Side-chain changes in a nanobody against a bacterial GNAT acetyltransferase

The target was a bacterial acetyltransferase of the GNAT family, or possibly one domain of it: MKIDEVTFEIDSGLDVADVLALYRSAGWWEEGDDESAIPDILAGSWAVCAVRSQGRLIGIGRVLSDGRSDAYIQDIVVLSEFRGQGLGAQLVCFLRDHCVRQGLRWIGLVAEPGTQDFYERLGFRPLVGFIPMRLKQEH

The starting binder was a nanobody (VHH) of 117 residues: QVQLQESGGGLVQAGGSLRLSCAASGSLDDDDSVGWYRQAPGKQRELVAVIFFGGGFAADSVKGRFTISRDNAKNTVYLQMDSLRPEDTAVYYCNALVYNEPVKEYWGQGTQVTVSS

Co-folded model of the target and the binder:
Amino acid sequence: MKIDEVTFEIDSGLDVADVLALYRSAGWWEEGDDESAIPDILAGSWAVCAVRSQGRLIGIGRVLSDGRSDAYIQDIVVLSEFRGQGLGAQLVCFLRDHCVRQGLRWIGLVAEPGTQDFYERLGFRPLVGFIPMRLKQEH
Amino acid sequence: QVQLQESGGGLVQAGGSLRLSCAASGSLDDDDSVGWYRQAPGKQRELVAVIFFGGGFAADSVKGRFTISRDNAKNTVYLQMDSLRPEDTAVYYCNALVYNEPVKEYWGQGTQVTVSS
């Protein structure tokens, strides 16, 4: 796929069905989950970048922030058939640059295992001595 | 420090082509972003195209007509502008986000592009 056939746009007016398909492709959506959460997730995000090919939504990424202090990049996903072409890196760079241009200087993320080198090439560094933590859950 | 120097602007007839160059002092790494913005009289500055990782994208208004590229040996980024239209008339600015610690933004002084009917 040619790079000039793909668009990146900050947009919060995404179709719920399209976003749901992306979340399912990433394994982030279980049967029975409430679809009405998707509009809330999008509306609660300070920025959402849509990646489209010929009008089709093929990837998203979002930023949680108050717009003034910290920014957290989350939910970077590209449909499996479009992976391996650098779109994930471009999506992260787009959001990173957007945050910087909007005045946000503390831009973080939690990298999945095995992805440290990917993010380091994009200008991220580990927070040495910090430990990511989450509340215990049943599963 | 990075300094950006644009060149290649000028007057061209509609349908014509121009190539803008942005020469950078100092090295730009793969994690840096280099792009072109433009500002027409009375309008806000808008993104035209950006390059990173050897990949890039262009704004919808110029997609298919403008191509951004990078020559690492010359430390220069190019904007090839084809099929120019009068509405492309603007001052074109090179911009770089250099991801050192801290991240810094650099702007060139701009180069005028004028597209006549």
């Amino acid at each position: 796929m040619k790079i000039d056939e793909v668009t990146f746009e900050i947009d919060s007016g995404l179709d719920v069905a399209d976003v749901l398909a992306l979340y399912r492709s990433a394994g982030w959506w279980e049967e029975g989950d409430d679809e009405s959460a998707i509009p809330d997730i999008l509306a609660g995000s300070w920025a959402v970048c849509a990646v489209r090919s010929q009008g089709r939504l093929i990837g998203i990424g979002r930023v949680l922030s108050d717009g003034r202090s910290d920014a957290y990049i989350q939910d970077i996903v590209v449909l499996s058939e479009f992976r391996g072409q650098g779109l994930g890196a471009q999506l992260v760079c787009f959001l990173r640059d957007h945050c910087v241009r909007q005045g946000l200087r503390w831009i973080g993320l939690v990298a999945e295992p095995g992805t440290q080198d990917f993010y380091e090439r994009l200008g991220f560094r580990p927070l040495v001595g910090f430990i990511p933590m989450r509340l215990k859950q049943e599963h | 420090q990075v300094q950006l120097q644009e060149s290649g602007g000028g007057l061209v007839q509609a349908g014509g082509s121009l190539r803008l160059s942005c020469a950078a002092s100092g090295s730009l790494d793969d994690d840096d972003s280099v792009g072109w913005y433009r500002q027409a009289p009375g309008k806000q500055r808008e993104l035209v195209a950006v390059i990173f990782f050897g990949g890039g994208f262009a704004a919808d208004s110029v997609k298919g007509r403008f191509t951004i590229s990078r020559d690492n040996a010359k430390n220069t980024v190019y904007l090839q502008m084809d099929s120019l239209r009068p509405e492309d008339t603007a001052v074109y600015y090179c911009n770089a986000l250099v991801y050192n610690e801290p991240v810094k933004e650099y702007w060139g002084q701009g180069t005028q592009v004028t597209v006549s009917s």

The site centred on a helical stretch of the target, where Ala89, Gln90, Cys93 and Phe94 offered an uncharged surface and Arg96, Asp97, Val100 and Arg101 a mostly charged one. The binder's CDR2 covered the former with phenylalanines, while CDR1, CDR3 and framework Tyr37 met the latter. Phe8 and the segment from Arg121 to Arg125 of the target extended the site.

Residues are numbered sequentially along each chain, not by an antibody scheme. All structures and outcomes here were predicted by computation, and none was measured. Each variant was made from the working design, meaning the best so far, which at first was the starting nanobody.

Variant 1. F53Q on the binder sent predicted binding far below that of the working design. Phe53, in CDR2, had rested against the target's Ala89, Arg121 and Leu122, and the glutamine variant could not be placed reliably. A flexible amide was probably a poor substitute for a ring on this largely nonpolar patch.

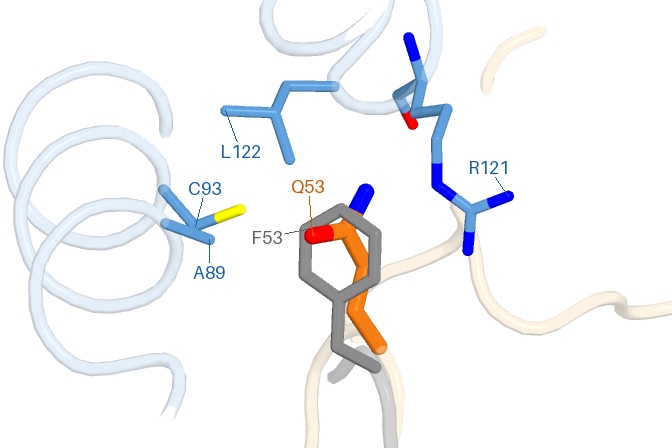
F53Q laid onto the earlier pose, with the old side chain gray, the new one orange, and target Ala89, Cys93, Arg121 and Leu122 blue. In every panel, a dashed line is a polar contact in that particular model; the text counts only contacts that most of the models share.

Variant 2. The complex with the binder bearing L97I was predicted to be looser than with the working design. Leu97, in CDR3, had lain against target Asp97, Val100 and Arg101, whereas isoleucine yielded no trustworthy pose. The two are equal in size but branch at different carbons, which suggests that shape mattered here.

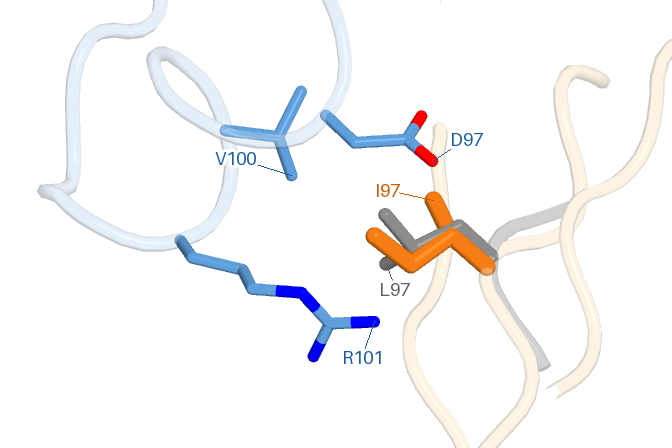
L97I beside target Asp97, Val100 and Arg101.

Variant 3. Given D31P, the binder was expected to bind the target worse. Asp31, in CDR1, had hydrogen-bonded through its backbone to target Arg96 and touched Leu122 and Gly123. The variant's placement was uncertain, but proline restricts the backbone and may have disfavored the geometry of that bond.

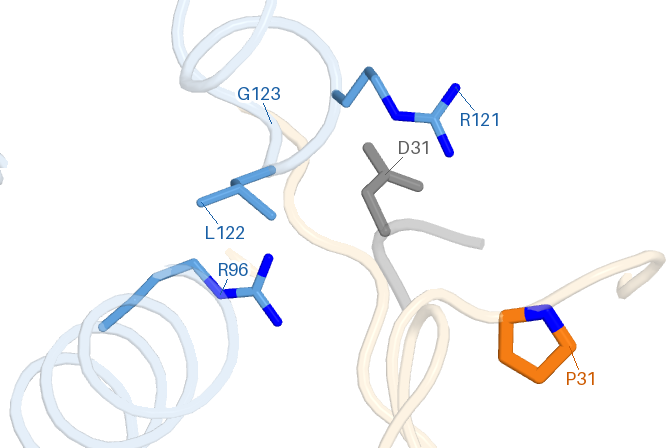
D31P laid onto the earlier pose, with target Arg96, Arg121, Leu122 and Gly123.

Variant 4. The binder with G56S was a weaker predicted hit than the working design. Gly56, in CDR2, had only grazed target Ile3, and no dependable pose emerged with serine. So marginal a contact did not explain the loss.

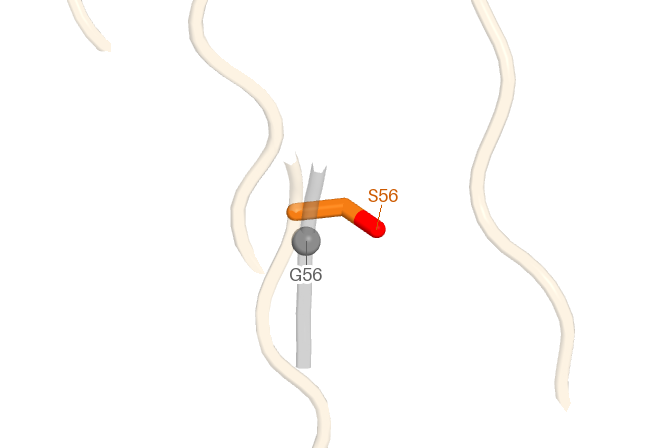
G56S, with no target residue near enough to be drawn.

Variant 5. F52N on the binder lowered predicted binding sharply. The CDR2 ring had covered target Gln90 and Cys93, and the asparagine variant had no well-defined position. The smaller, polar side chain presumably could not supply the same broad packing surface against the helix.

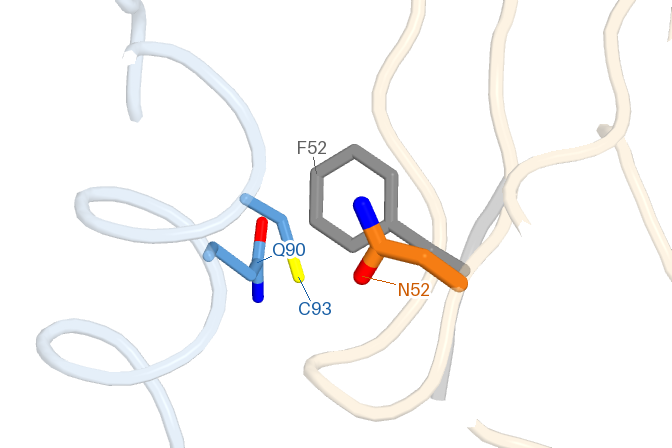
F52N beside target Gln90 and Cys93.

Variant 6. With E101Y in the binder, the modelled complex was much looser than the working design's. Glu101, in CDR3, had formed a salt bridge with target Arg125. Tyrosine's contacts could not be established, but it carries no negative charge, so losing that pairing was the likely cost.

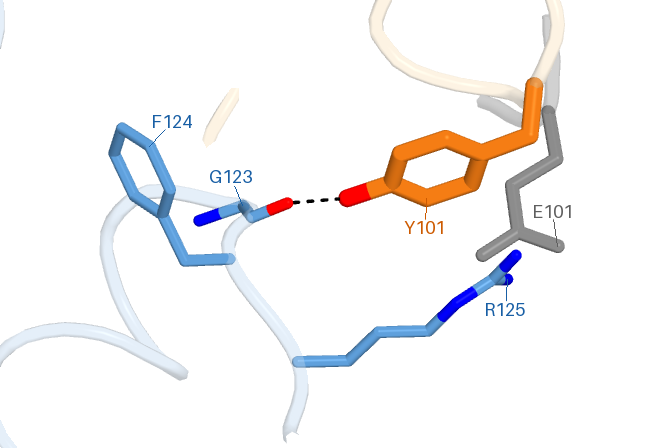
E101Y beside target Gly123, Phe124 and Arg125.

Variant 7. Once given S33A, the binder was predicted to bind far worse. Ser33, in CDR1, had hydrogen-bonded to both Arg96 and Asp97 of the target, and the alanine variant could not be positioned with confidence. Alanine lacks only the hydroxyl, which points to that small group as an important anchor.

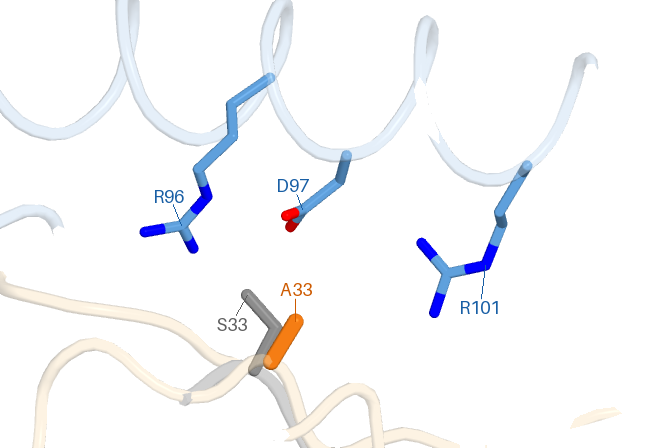
S33A beside target Arg96, Asp97 and Arg101.

Variant 8. The binder with N95F was computed to be a far weaker hit. Asn95, at the base of CDR3, had made a hydrogen bond to target Arg101, and no reliable pose replaced that arrangement. Phenylalanine cannot make the bond, and its bulk may also have crowded the binder residues around the arginine.

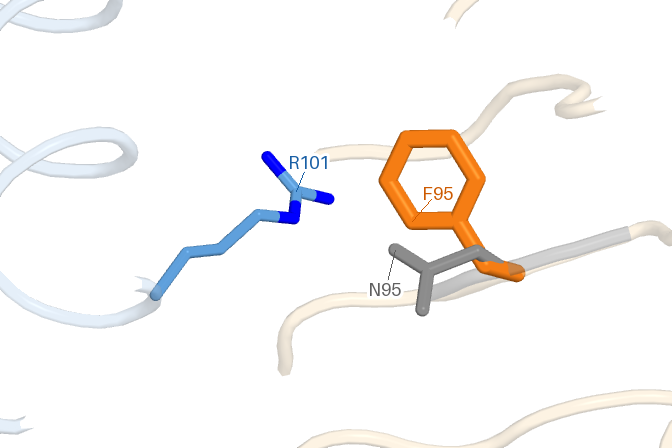
N95F laid onto the earlier pose, with target Arg101.

Variant 9. D31G on the binder raised predicted binding. Glycine kept the backbone hydrogen bond to target Arg96 while giving up contact with Leu122 and Gly123. Elsewhere, binder Phe52 reached target Phe94, binder Lys63 lost its bond to the backbone of target Val6, and binder Val103 left target Val100. The aspartate side chain thus seemed dispensable, and a more flexible backbone may have let the binder settle better. D31G entered the working design.

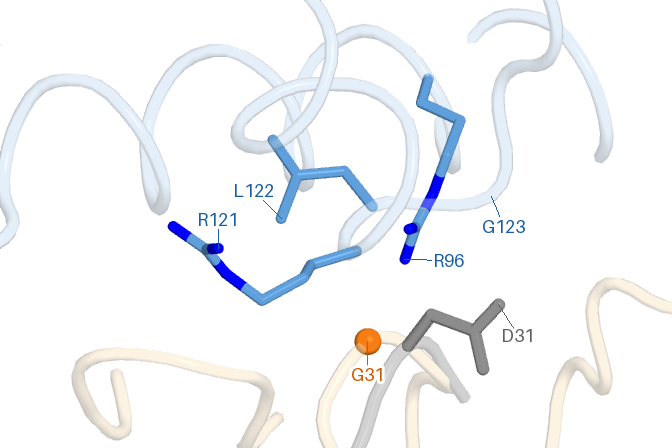
D31G beside target Arg96, Arg121, Leu122 and Gly123.

Variant 10. The complex with the binder bearing G55L was predicted to be about as tight as with the working design. Gly55, in CDR2, had skimmed target Gln90, whereas leucine lay against both Phe8 and Gln90, and the pose shifted. Binder Ser33 gained a hydrogen bond to target Arg101, and binder Phe52 traded target Gln90 for Asp97. Binder Tyr37 and Leu97 lost their packing against target Arg101 and Asp97, respectively. Gains and losses apparently cancelled, and the change was not kept.

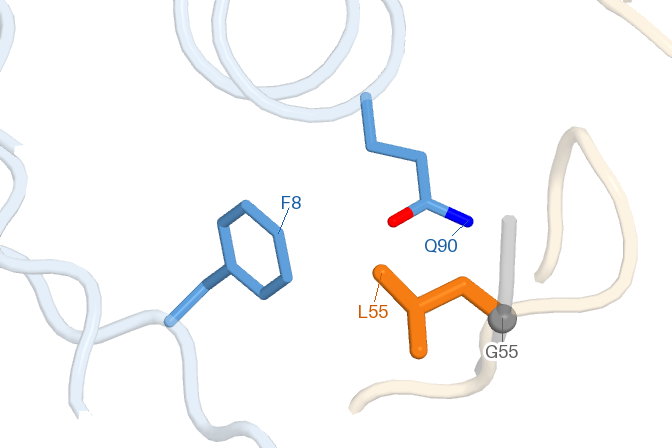
G55L with the old binder laid onto the new pose, beside target Phe8 and Gln90.

Variant 11. Given V50A, the binder was expected to bind the target better. This CDR2 residue went from brushing target Asp97 to brushing Arg101. Binder Leu47 now leaned on that arginine, and binder Phe52 reached target Phe8. In exchange, the arginine lost its packing with binder Tyr37, its hydrogen bond with Asn95 and its salt bridge with Glu105. The smaller side chain may have let its neighbors fit more closely, though the contacts alone did not show why the trade paid. V50A joined D31G in the working design.

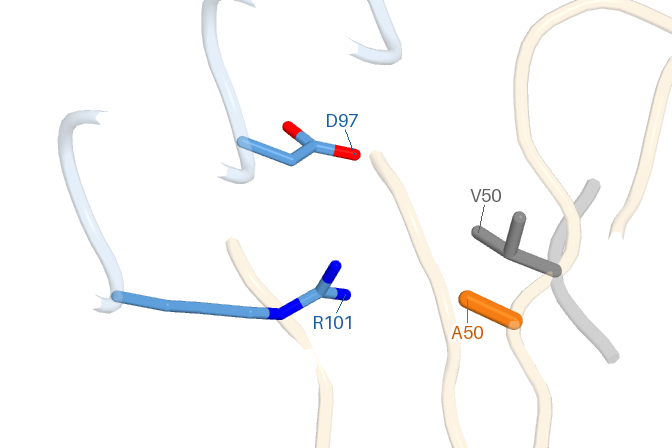
V50A beside target Asp97 and Arg101.

Variant 12. The binder with G31W was a much weaker predicted hit than the working design. Gly31 had held target Arg96 through its backbone, and tryptophan left the pose unresolved. Taken with the proline and aspartate results, this suggested that the position favored a small, flexible residue.

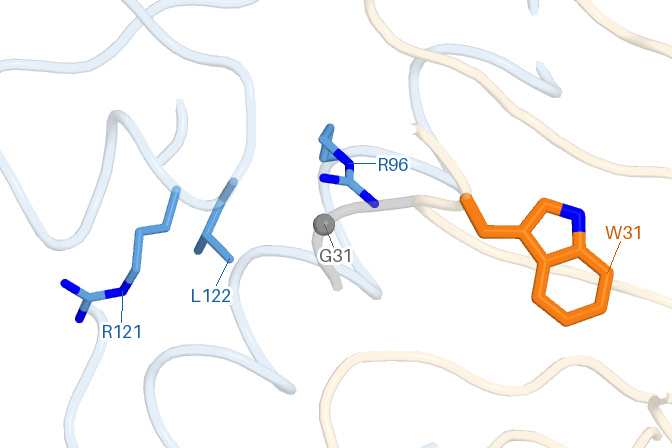
G31W laid onto the earlier pose, with target Arg96, Arg121 and Leu122.

Variant 13. G55K on the binder brought predicted binding down. Where glycine had scarcely met target Gln90, lysine packed against Phe8 and Gln90 and hydrogen-bonded to the backbone of Val6. However, binder Ser33 swapped its bond to target Arg96 for one to Arg101, and binder Phe52 lost target Phe8. As with leucine, new contacts here seemed to come at the expense of existing ones, and partly burying a charge may have added a cost.

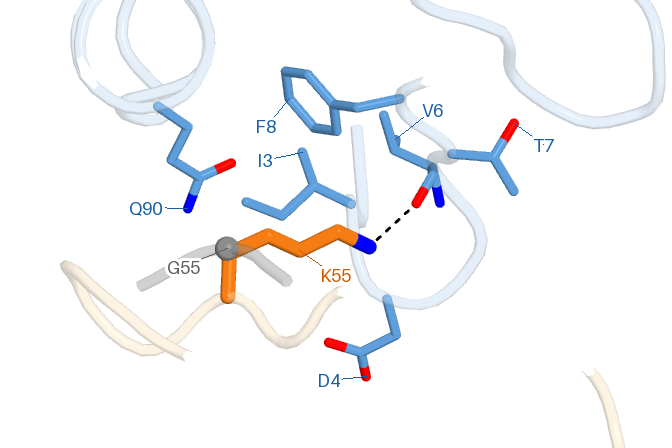
G55K beside target Ile3, Asp4, Val6, Thr7, Phe8 and Gln90.

Variant 14. With G54S in the binder, the complex was predicted to be far looser. Gly54, in CDR2, had made only glancing contact with target Ile3 and Gln90. Serine hydrogen-bonded to the backbone of target Gly86 and, through its own backbone, to Gln90. Binder Gly31 gained a backbone-to-backbone bond with target Arg121, and binder Tyr37 and Asn95 recovered their lost contacts with target Arg101. Yet binder Ser33 lost its bond to target Arg96, and the Leu47 and Phe52 packing gained with V50A disappeared. Those losses, or strain in a turn suited to glycine, may have outweighed the new bonds.

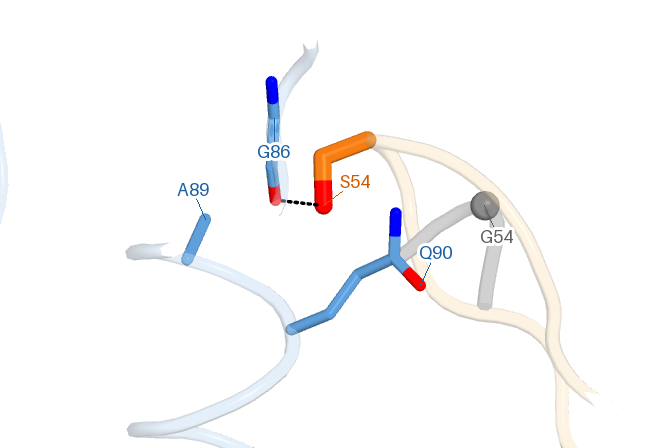
G54S beside target Gly86, Ala89 and Gln90.

Variant 15. Given G56L, the binder was predicted to bind better than the working design. Glycine had lightly touched target Val6 and Phe8, leucine only just reached Phe8, and binder Leu97 lost contact with target Val100. These contacts explained neither the gain nor why serine had fared worse here in an earlier background. G56L was kept.

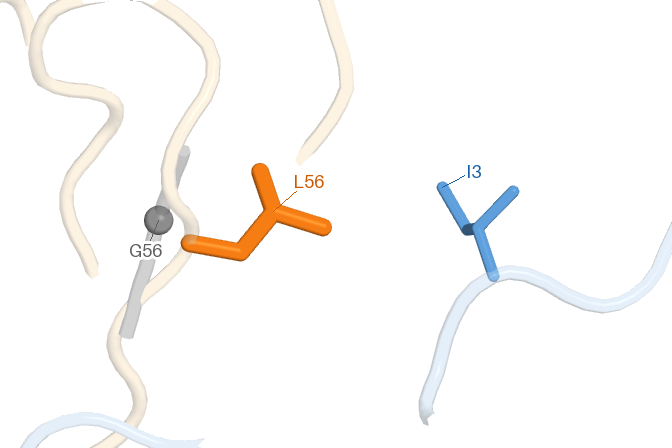
G56L beside target Ile3.

The best design overall carried D31G+V50A+G56L and was predicted to bind far better than the start, with a confidently modelled interface: QVQLQESGGGLVQAGGSLRLSCAASGSLDDGDSVGWYRQAPGKQRELVAAIFFGGLFAADSVKGRFTISRDNAKNTVYLQMDSLRPEDTAVYYCNALVYNEPVKEYWGQGTQVTVSS

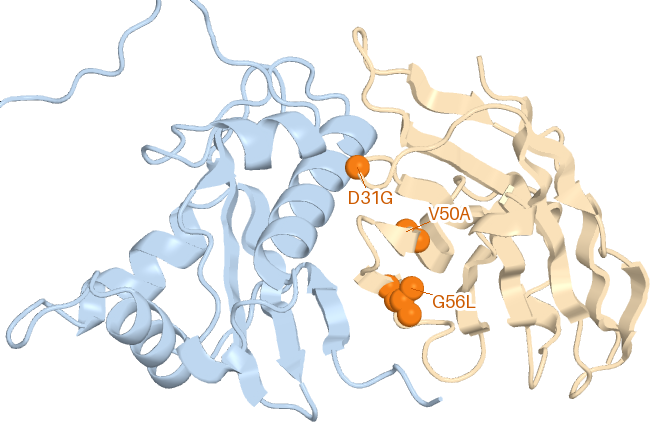
The whole final complex, with the target pale blue, the binder pale orange, and side chains that differ from the start as orange spheres.

For this target, the predictions favored aromatic rings at binder positions 52 and 53, together covering target Phe8, Ala89, Gln90, Cys93, Phe94 and Leu122. On the charged side they favored a serine hydroxyl at binder position 33 for target Arg96 and Asp97, leucine at 97 against target Asp97 and Arg101, and an acidic side chain at 101 for target Arg125. Other final contacts were never varied, including the hydrogen bonds from binder Tyr99 to target Arg96 and Asp97 and from binder Tyr37 to target Arg101.

Around these anchors, the predictions preferred glycine at binder positions 31 and 54, alanine at 50 and leucine at 56, while neither larger residue tried at 55 improved on glycine. They disfavored polar amides in place of the rings at 52 and 53, proline or tryptophan at 31, phenylalanine at 95, isoleucine at 97, serine at 54 or 56, and loss of the hydroxyl at 33 or the charge at 101. Extra contacts alone were a poor guide to predicted binding, because a change often rearranged the interface elsewhere.